# Reshaping a minibinder for a helix-turn-helix regulator

The starting design is a helical minibinder of 65 residues with no reliably predicted position on its target, a helix-turn-helix transcriptional regulator from Microcoleus. All structures and binding effects here come from computation, not from measurement.

Target sequence: MNQEVRDLYEMSLAEIREYRGFSRRELSLQLTGKVSEDTLYSIEKRKQKPRVDTAIAICTALNISLKQFCHSIGLDVSGLVDDYVPPRDS

Starting binder sequence: SEKEKRFLFFKKLRKIIKEILKLEKSASKETREEIDKLIQEARISYSEEKIIENLKKIKKILEKN

Folding the sequences together gives this model.
């Protein structure tokens, strides 16, 4: 684990997007228009919960886990394990 | 691996999009509306090759601005 993972953990979705260097327009284009700028704004402001396929697309574009995504929009993830990552040397 | 292929595609896509965004800054309202139409039409077509082709088409429209 590194400092980037710790810094991302406390960020909102908008902060993560900006940290990755995306405007909302750029991210919408990266998602090939499947998620509009207005939809991204609503999700970031927690006015709308995304469909699962939308969440996966955003996570893929931002290179974050689904757990981090859910935390960034205010969902309680305390009962979730980390994403499936096999132990490196154990 | 599929993860590596996805990252390479994502990286190529982001590069083209950054070029589009630079050109878009000086685009007329009419040109931006044309581009938004092309983006909406592209949402129906999902091959990686078709997506890149559509973005290159958008870039060419902006370059003629």
């Amino acid at each position: 684990m590194n400092q980037e993972v710790r810094d991302l953990y406390e960020m909102s979705l908008a902060e993560i997007r900006e940290y990755r260097g995306f405007s909302r327009r750029e991210l919408s284009l990266q998602l090939t228009g499947k998620v509009s700028e207005d939809t991204l704004y609503s999700i970031e402001k927690r006015k709308q919960k995304p469909r699962v396929d939308t969440a996966i697309a955003i996570c893929t574009a931002l290179n974050i886990s689904l757990k981090q995504f859910c935390h960034s929009i205010g969902l309680d993830v305390s009962g979730l394990v980390d994403d499936y990552v096999p132990p490196r040397d154990s | 691996s599929e993860k590596e292929k996805r990252f390479l595609f994502f990286k190529k896509l982001r590069k083209i999009i950054k070029e589009i965004l630079k050109l878009e800054k000086s685009a007329s309202k009419e040109t931006r509306e044309e581009i938004d139409k092309l983006i909406q039409e592209a949402r129906i077509s999902y091959s990686e090759e078709k997506i890149i082709e559509n973005l290159k088409k958008i870039k060419k429209i902006l370059e003629k601005n």

Each design makes replacements in the running best, which at first is the starting binder, and is compared with it.

## Design 1: I17Y

Q: Binder Ile17, in helix 1, has no known target partner. Is the I17Y variant worse at binding than the running best?

A: Yes, it is predicted to be worse. The aromatic replacement leaves the binder's position uncertain, so contacts cannot explain the decline.

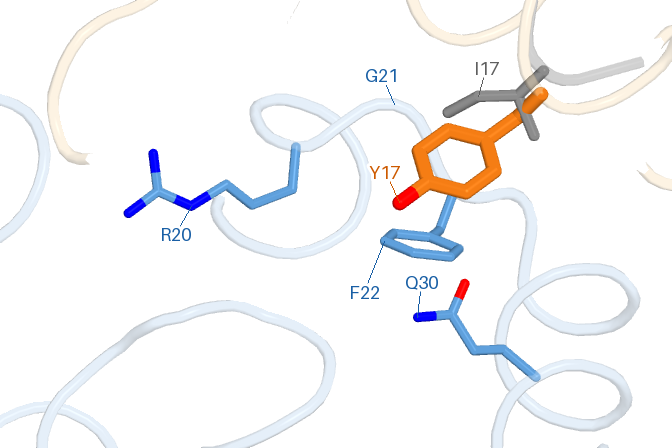
I17Y near target Arg20, Gly21, Phe22 and Gln30, with the old binder laid onto the new pose, the old side chain gray, the new one orange and target residues blue. Throughout, dashed lines are the polar contacts of just the one model drawn; a bond that most other predictions lack is treated as absent in the text.

## Design 2: F10H/L13Y/R43A

Q: What happens to binding with F10H/L13Y/R43A, which puts polar rings on helix 1 and removes a positive charge from helix 2?

A: Predicted binding deteriorates. Neither the old residues nor the new ones have dependable contacts, and no single replacement can be blamed.

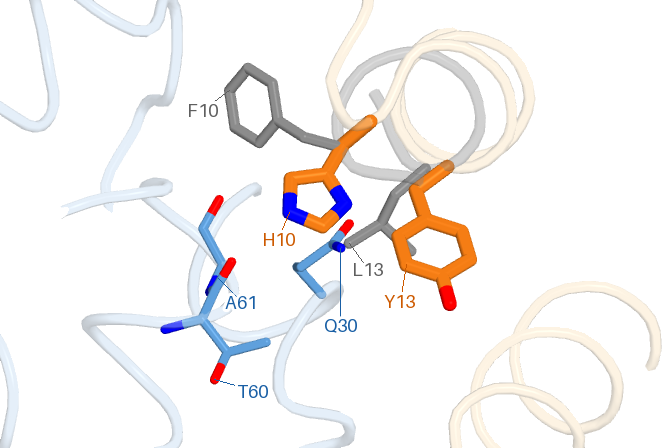
F10H/L13Y with target Gln30, Thr60 and Ala61, the old binder overlaid on the new pose.

## Design 3: K5E/E24A/K59I

Q: Binder Lys5 and Glu24 lie in helix 1 and Lys59 in helix 3, their partners unknown. Quick check on K5E/E24A/K59I: gain, loss, or wash?

A: A computed loss. With one charge reversed and two removed, the binder still finds no clear site, and the cause remains open.

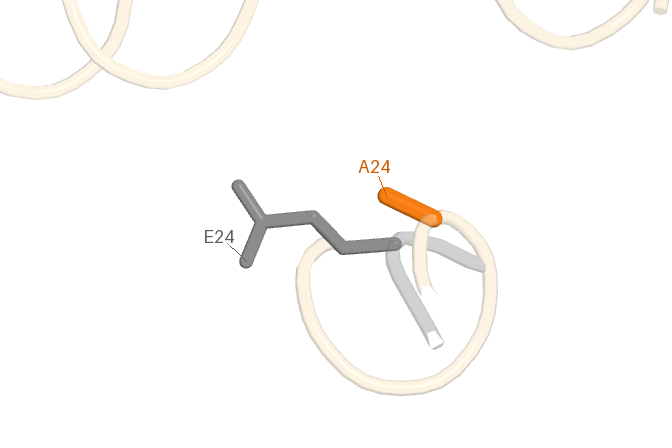
E24A, with the old binder overlaid on the new pose and no target residue near enough to draw.

## Design 4: I17A/R43K

Q: I17A/R43K trims binder Ile17 in helix 1 and exchanges one positive side chain for another in helix 2. Would this variant outcompete the running best?

A: No, it is predicted to lose. Both binders are too uncertainly placed to show why.

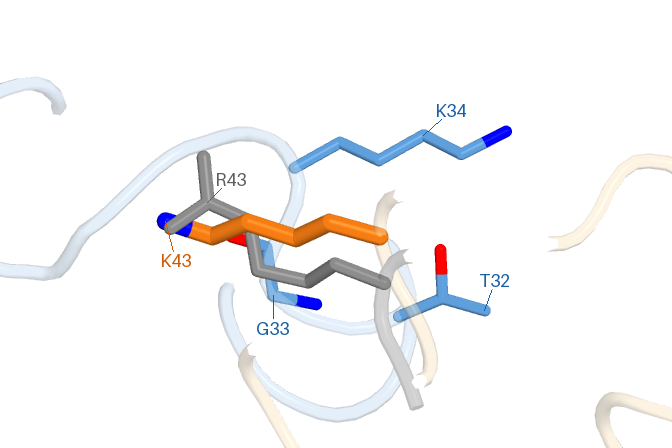
R43K with target Thr32, Gly33 and Lys34.

## Design 5: R6L/F10Y/R14Q

Q: R6L/F10Y/R14Q removes two positive charges from helix 1 and adds a hydroxyl to binder Phe10. Is this variant worse at binding than the running best?

A: Yes, it is modelled as worse. No trustworthy interface emerges to account for that.

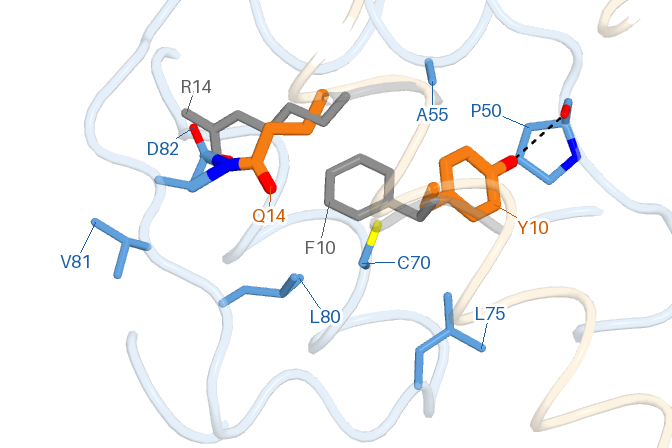
F10Y/R14Q with target Pro50, Ala55, Cys70, Leu75, Leu80, Val81 and Asp82, the old binder overlaid on the new pose.

## Design 6: F10V/D36W

Q: What happens to binding when F10V/D36W shrinks binder Phe10 in helix 1 and replaces acidic Asp36 in helix 2 with a bulky aromatic?

A: Binding is expected to deteriorate. The complex is poorly defined before and after, leaving no structural explanation.

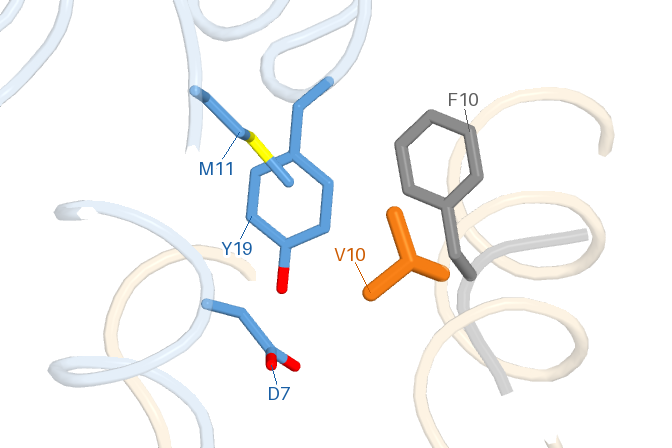
F10V with target Asp7, Met11 and Tyr19, the old binder overlaid on the new pose.

## Design 7: I17K

Q: I17K turns hydrophobic binder Ile17, in helix 1, into a flexible, positively charged residue. Gain, loss, or wash?

A: A predicted loss. As with tyrosine and alanine here, there are no firm contacts to interpret.

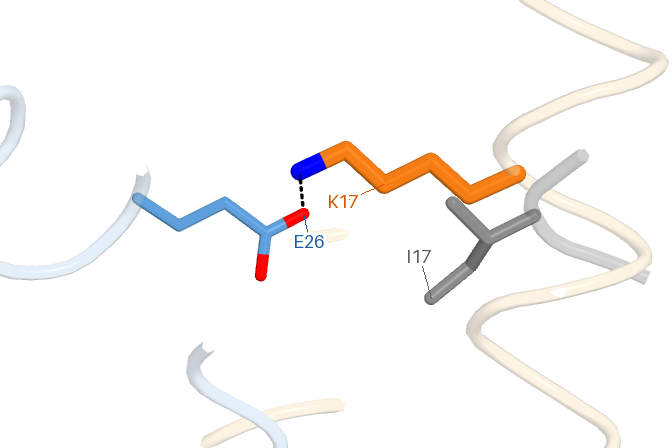
I17K with target Glu26, the old binder overlaid on the new pose.

## Design 8: F7N/E24Q

Q: Binder Phe7 and Glu24, in helix 1, have no known partners. Would F7N/E24Q, which makes both neutral amides, outcompete the running best?

A: No, it is expected to lose. Its placement stays unresolved, as does the reason.

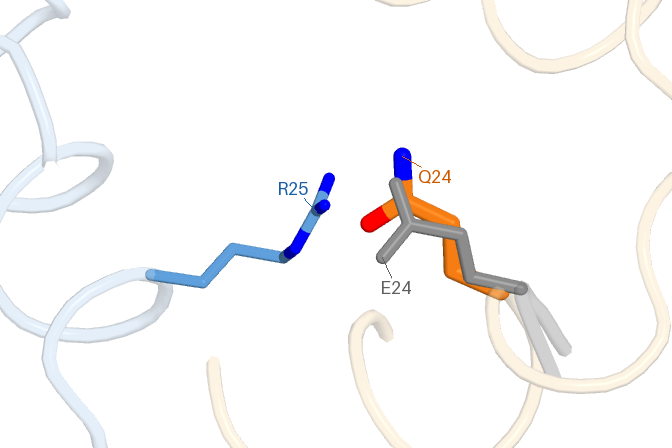
E24Q with target Arg25.

## Design 9: L13Q

Q: Binder Leu13, in helix 1, has no known partner. Is L13Q, which substitutes a polar amide, worse at binding than the running best?

A: No, it is predicted to be better and becomes the running best. The binder now takes a defined position, with Gln13 lying against target Gln30 and hydrogen bonding to both its backbone and its side chain. An amide can donate and accept hydrogen bonds, which leucine's side chain cannot, so it plausibly fixes helix 1 in place.

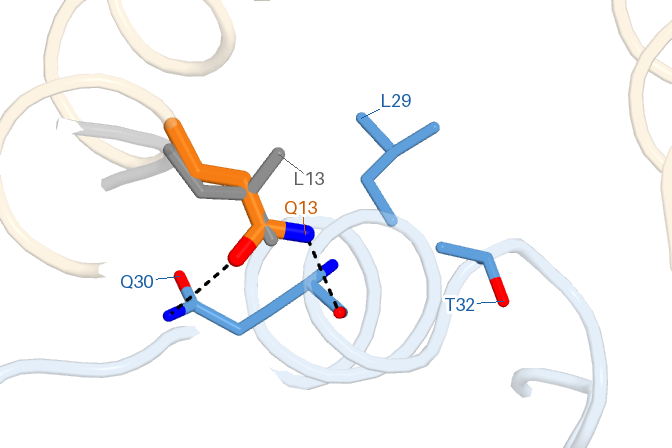
L13Q with target Leu29, Gln30 and Thr32.

## Design 10: K18Q/R32K

Q: Binder Lys18 in helix 1 forms a salt bridge with target Glu26, while binder Arg32 in helix 2 sits near the similarly charged target Arg25. What happens to binding with K18Q/R32K?

A: Predicted binding stays about level, and the running best stands. Gln18 only grazes target Glu26, and Lys32 makes no lasting contact. Losing an attraction may offset relieving a repulsion, though neither replacement is tested alone.

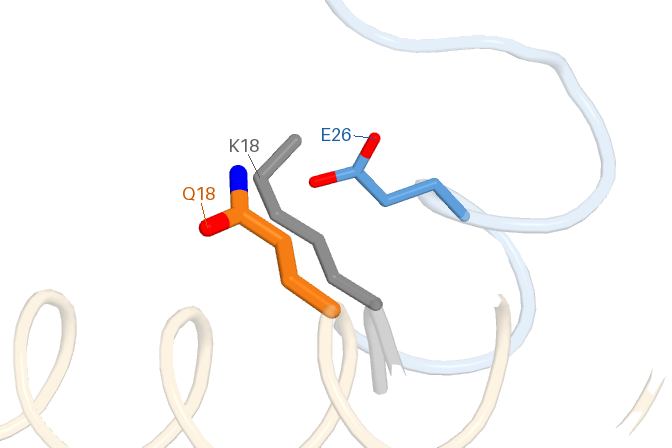
K18Q with target Glu26.

## Design 11: L21V/I39L/A42V

Q: Binder Leu21 in helix 1 rests against target Arg25 and Glu26. In binder helix 2, Ile39 meets target Leu29, while Ala42 has no regular partner. Quick check on L21V/I39L/A42V: gain, loss, or wash?

A: A large predicted gain, and all three replacements join the running best. Val21 keeps the same partners, Leu39 only brushes target Arg25 and Leu29, and Val42 now packs against target Thr32. Binder Phe10 gains a backbone hydrogen bond to target Gln30, and binder Lys18 bonds to the backbone of target Gly21. Salt bridges from binder Arg14 to target Glu26 and from binder Asp36 to target Arg25 disappear.

Valine offers threonine more nonpolar surface than alanine does, and the altered packing may let helix 1 settle more favorably. The credit belongs to the set as a whole.

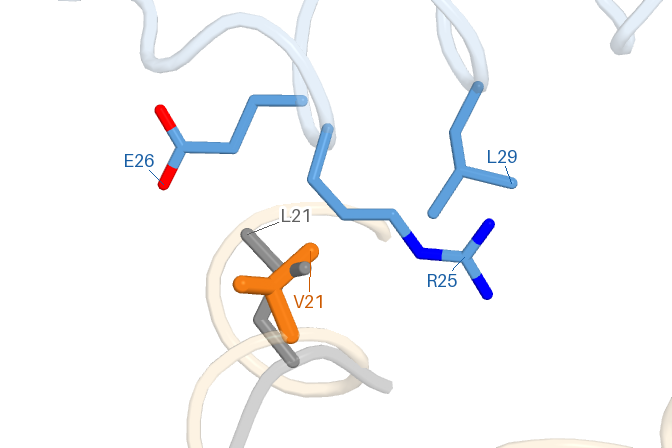
L21V with target Arg25, Glu26 and Leu29.

## Design 12: I17L/V42S

Q: Binder Ile17 in helix 1 nestles among target Glu26, Leu29 and Gln30, and binder Val42 in helix 2 touches target Thr32. Would I17L/V42S outcompete the running best?

A: No, it is predicted to lose by a wide margin. The binder no longer has a dependable position. Leucine branches differently from isoleucine, and serine is smaller and more polar than valine, so either could disturb the packing.

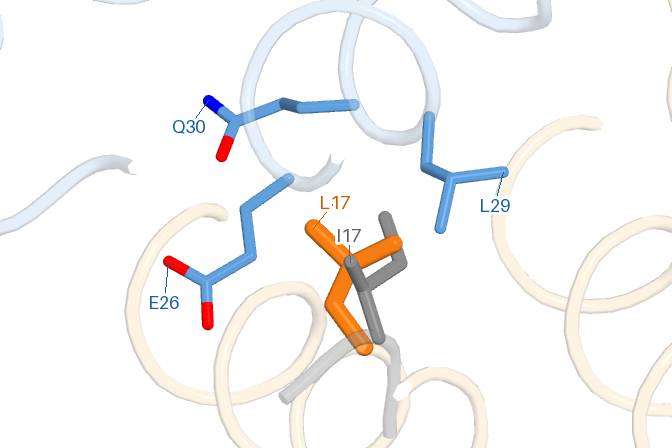
I17L with target Glu26, Leu29 and Gln30.

## Design 13: Q13E

Q: Binder Gln13 in helix 1 hydrogen bonds to the backbone and side chain of target Gln30. Is Q13E, similar in shape but negatively charged, worse at binding than the running best?

A: Yes, it is computed to be far worse. Glu13 still lies against target Gln30 and bonds to its side chain, but the backbone bond is gone. Binder Arg43 picks up a contact with target Thr32. The likely problem is that a charged carboxylate cannot donate a hydrogen bond to a backbone carbonyl, and it may also be costly to shield from water.

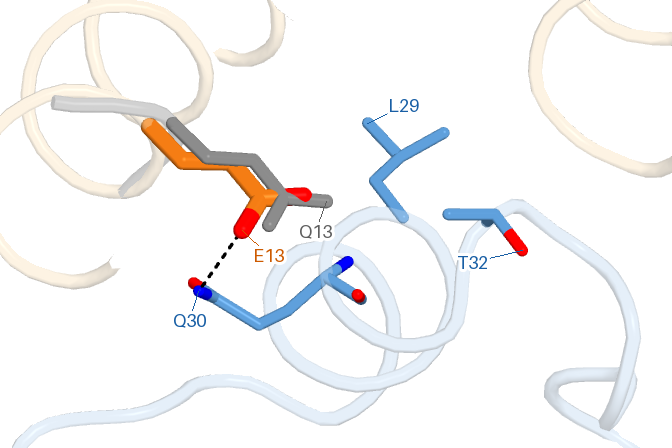
Q13E with target Leu29, Gln30 and Thr32.

## Design 14: R14K/I17F/K18I

Q: In helix 1, binder Arg14 bonds to the backbone of target Arg20 and Gly21 and leans on Phe22. Binder Ile17 contacts target Glu26, Leu29 and Gln30, while binder Lys18 engages target Gly21 and Glu26. What happens to binding with R14K/I17F/K18I?

A: Predicted binding deteriorates sharply, and the complex becomes ill defined. Lysine lacks arginine's broad hydrogen-bonding group, phenylalanine may crowd the target helix, and isoleucine cannot form a salt bridge. Any of these could contribute.

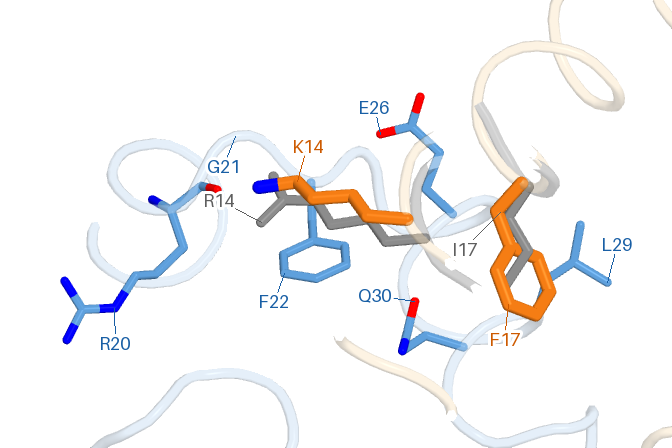
R14K/I17F with target Arg20, Gly21, Phe22, Glu26, Leu29 and Gln30, the variant overlaid on the earlier design's pose.

## Design 15: I17Y/V42W

Q: Binder Ile17 in helix 1 sits against target Glu26, Leu29 and Gln30, and binder Val42 in helix 2 against target Thr32. I17Y/V42W makes both aromatic: gain, loss, or wash?

A: A large computed loss. The variant cannot be placed reliably, perhaps because the rings are too bulky for sites that accommodate compact, branched side chains. Their separate effects are unknown.

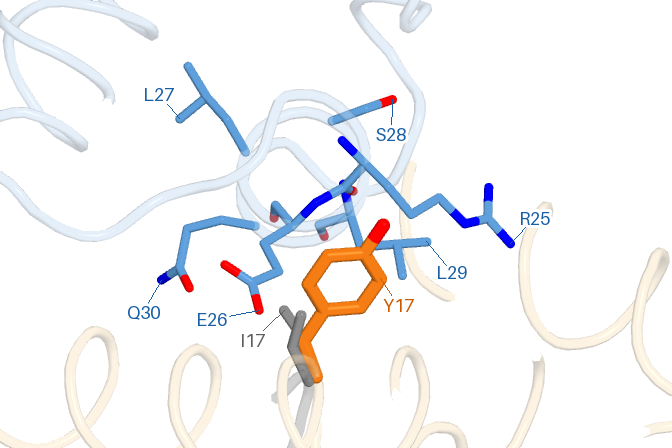
I17Y with target Arg25, Glu26, Leu27, Ser28, Leu29 and Gln30, the variant overlaid on the earlier design's pose.

## Design 16: F10R/Q13L/I44T

Q: In helix 1, binder Phe10 touches target Thr60 and makes a backbone hydrogen bond to target Gln30, the partner of binder Gln13. Binder Ile44 in helix 2 has no persistent contact. Would F10R/Q13L/I44T outcompete the running best?

A: No, it is predicted to lose, and it docks differently. Arg10 forms a salt bridge with target Glu4 and meets Tyr19, but approaches the target's positive Arg20. Leu13 has no stable partner. Thr44 touches target Arg20, Leu62 and Asn63, with a backbone hydrogen bond to the last. Removing the Gln13 amide may release the earlier arrangement, and the new contacts apparently do not compensate.

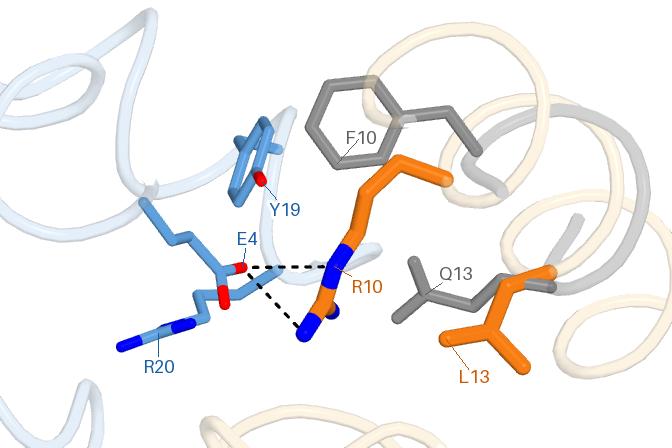
F10R/Q13L with target Glu4, Tyr19 and Arg20, the old binder overlaid on the new pose.

## Design 17: R43K/Y46F

Q: Binder Arg43 in helix 2 lies against target loop residues Gly33 and Lys34, while Tyr46, in a binder loop, has no consistent target contact. Is R43K/Y46F worse at binding than the running best?

A: No, it is predicted to be roughly equivalent, and it is not carried forward. Lys43 touches the same residues, and Phe46 remains unengaged. Either long, positive side chain seems to serve at position 43.

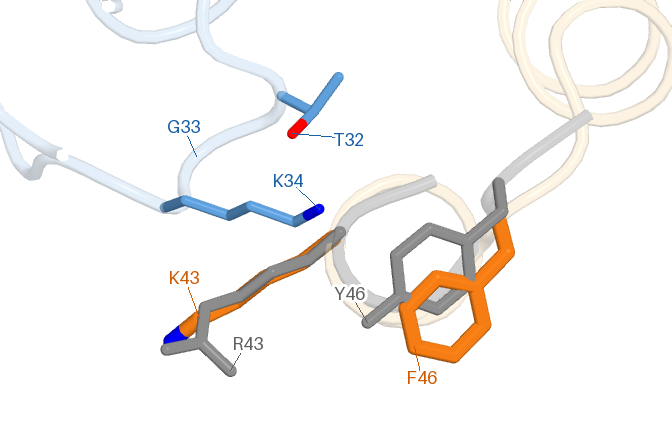
R43K/Y46F with target Thr32, Gly33 and Lys34.

## Design 18: F10L/Y46D

Q: Binder Phe10 in helix 1 contacts target Thr60 and bonds through its backbone to target Gln30, while the binder's loop residue Tyr46 has no regular partner. What happens to binding with F10L/Y46D?

A: Predicted binding improves, making this the running best. Leu10 keeps the backbone bond but gives up Thr60, Asp46 makes no lasting contact, and binder Arg14 gains a backbone hydrogen bond to target Gln30. The smaller leucine may help helix 1 settle against Gln30, but an indirect effect of Asp46 cannot be excluded.

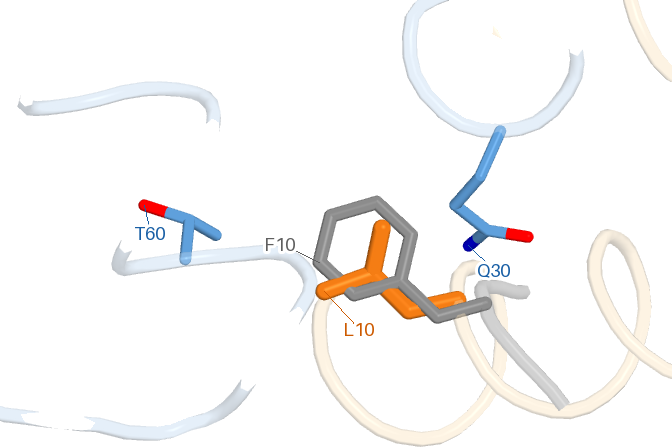
F10L with target Gln30 and Thr60.

## The overall best: F10L/Q13 and the other retained replacements

Design 18 is the overall best. It carries F10L/L13Q/L21V/I39L/A42V/Y46D, has a confidently modelled interface, and is predicted to bind far better than the starting design.

Final binder sequence: SEKEKRFLFLKKQRKIIKEIVKLEKSASKETREEIDKLLQEVRISDSEEKIIENLKKIKKILEKN

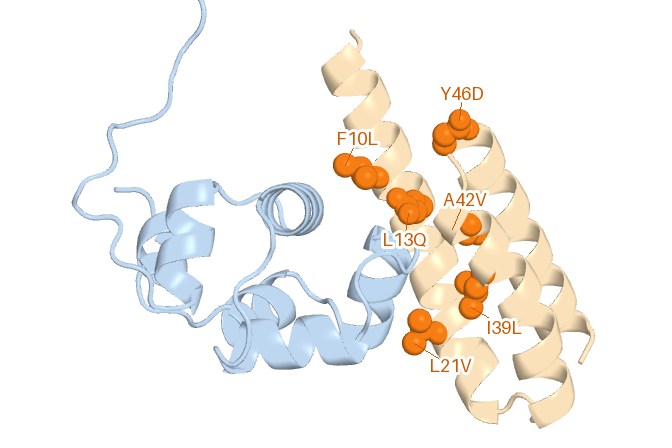
The whole final complex, with the target pale blue, the binder pale orange and side chains that differ from the start as orange spheres.

## What this target wants from a binder

The predictions favor a binder whose helix 1 lies along target Arg25, Glu26, Leu29 and Gln30. The clearest preference is glutamine at binder position 13, whose amide engages both the backbone and side chain of target Gln30. The backbones of binder Leu10 and Arg14 bond to that same residue.

Around it, the models favor branched, nonpolar side chains: binder Ile17 and Val21 against the target helix, Leu39 against target Leu29, and Val42 and helix 3's Ile51 against target Thr32. Charged residues complete the interface. Binder Arg14 and Lys18 reach the target backbone around Gly21, Lys18 pairs with target Glu26, and binder Glu24 pairs with target Arg25. Arginine or lysine appears acceptable at binder position 43. Most of these preferences are inferred from contacts and grouped replacements.

The predictions argue against glutamate at position 13 and, less directly, a return to leucine. Every design that replaces Ile17 fares worse, as do those with serine or tryptophan at position 42, although the latter also change Ile17. Overall, the models appear to favor snug packing and hydrogen bonds involving the backbone, even at the cost of some salt bridges.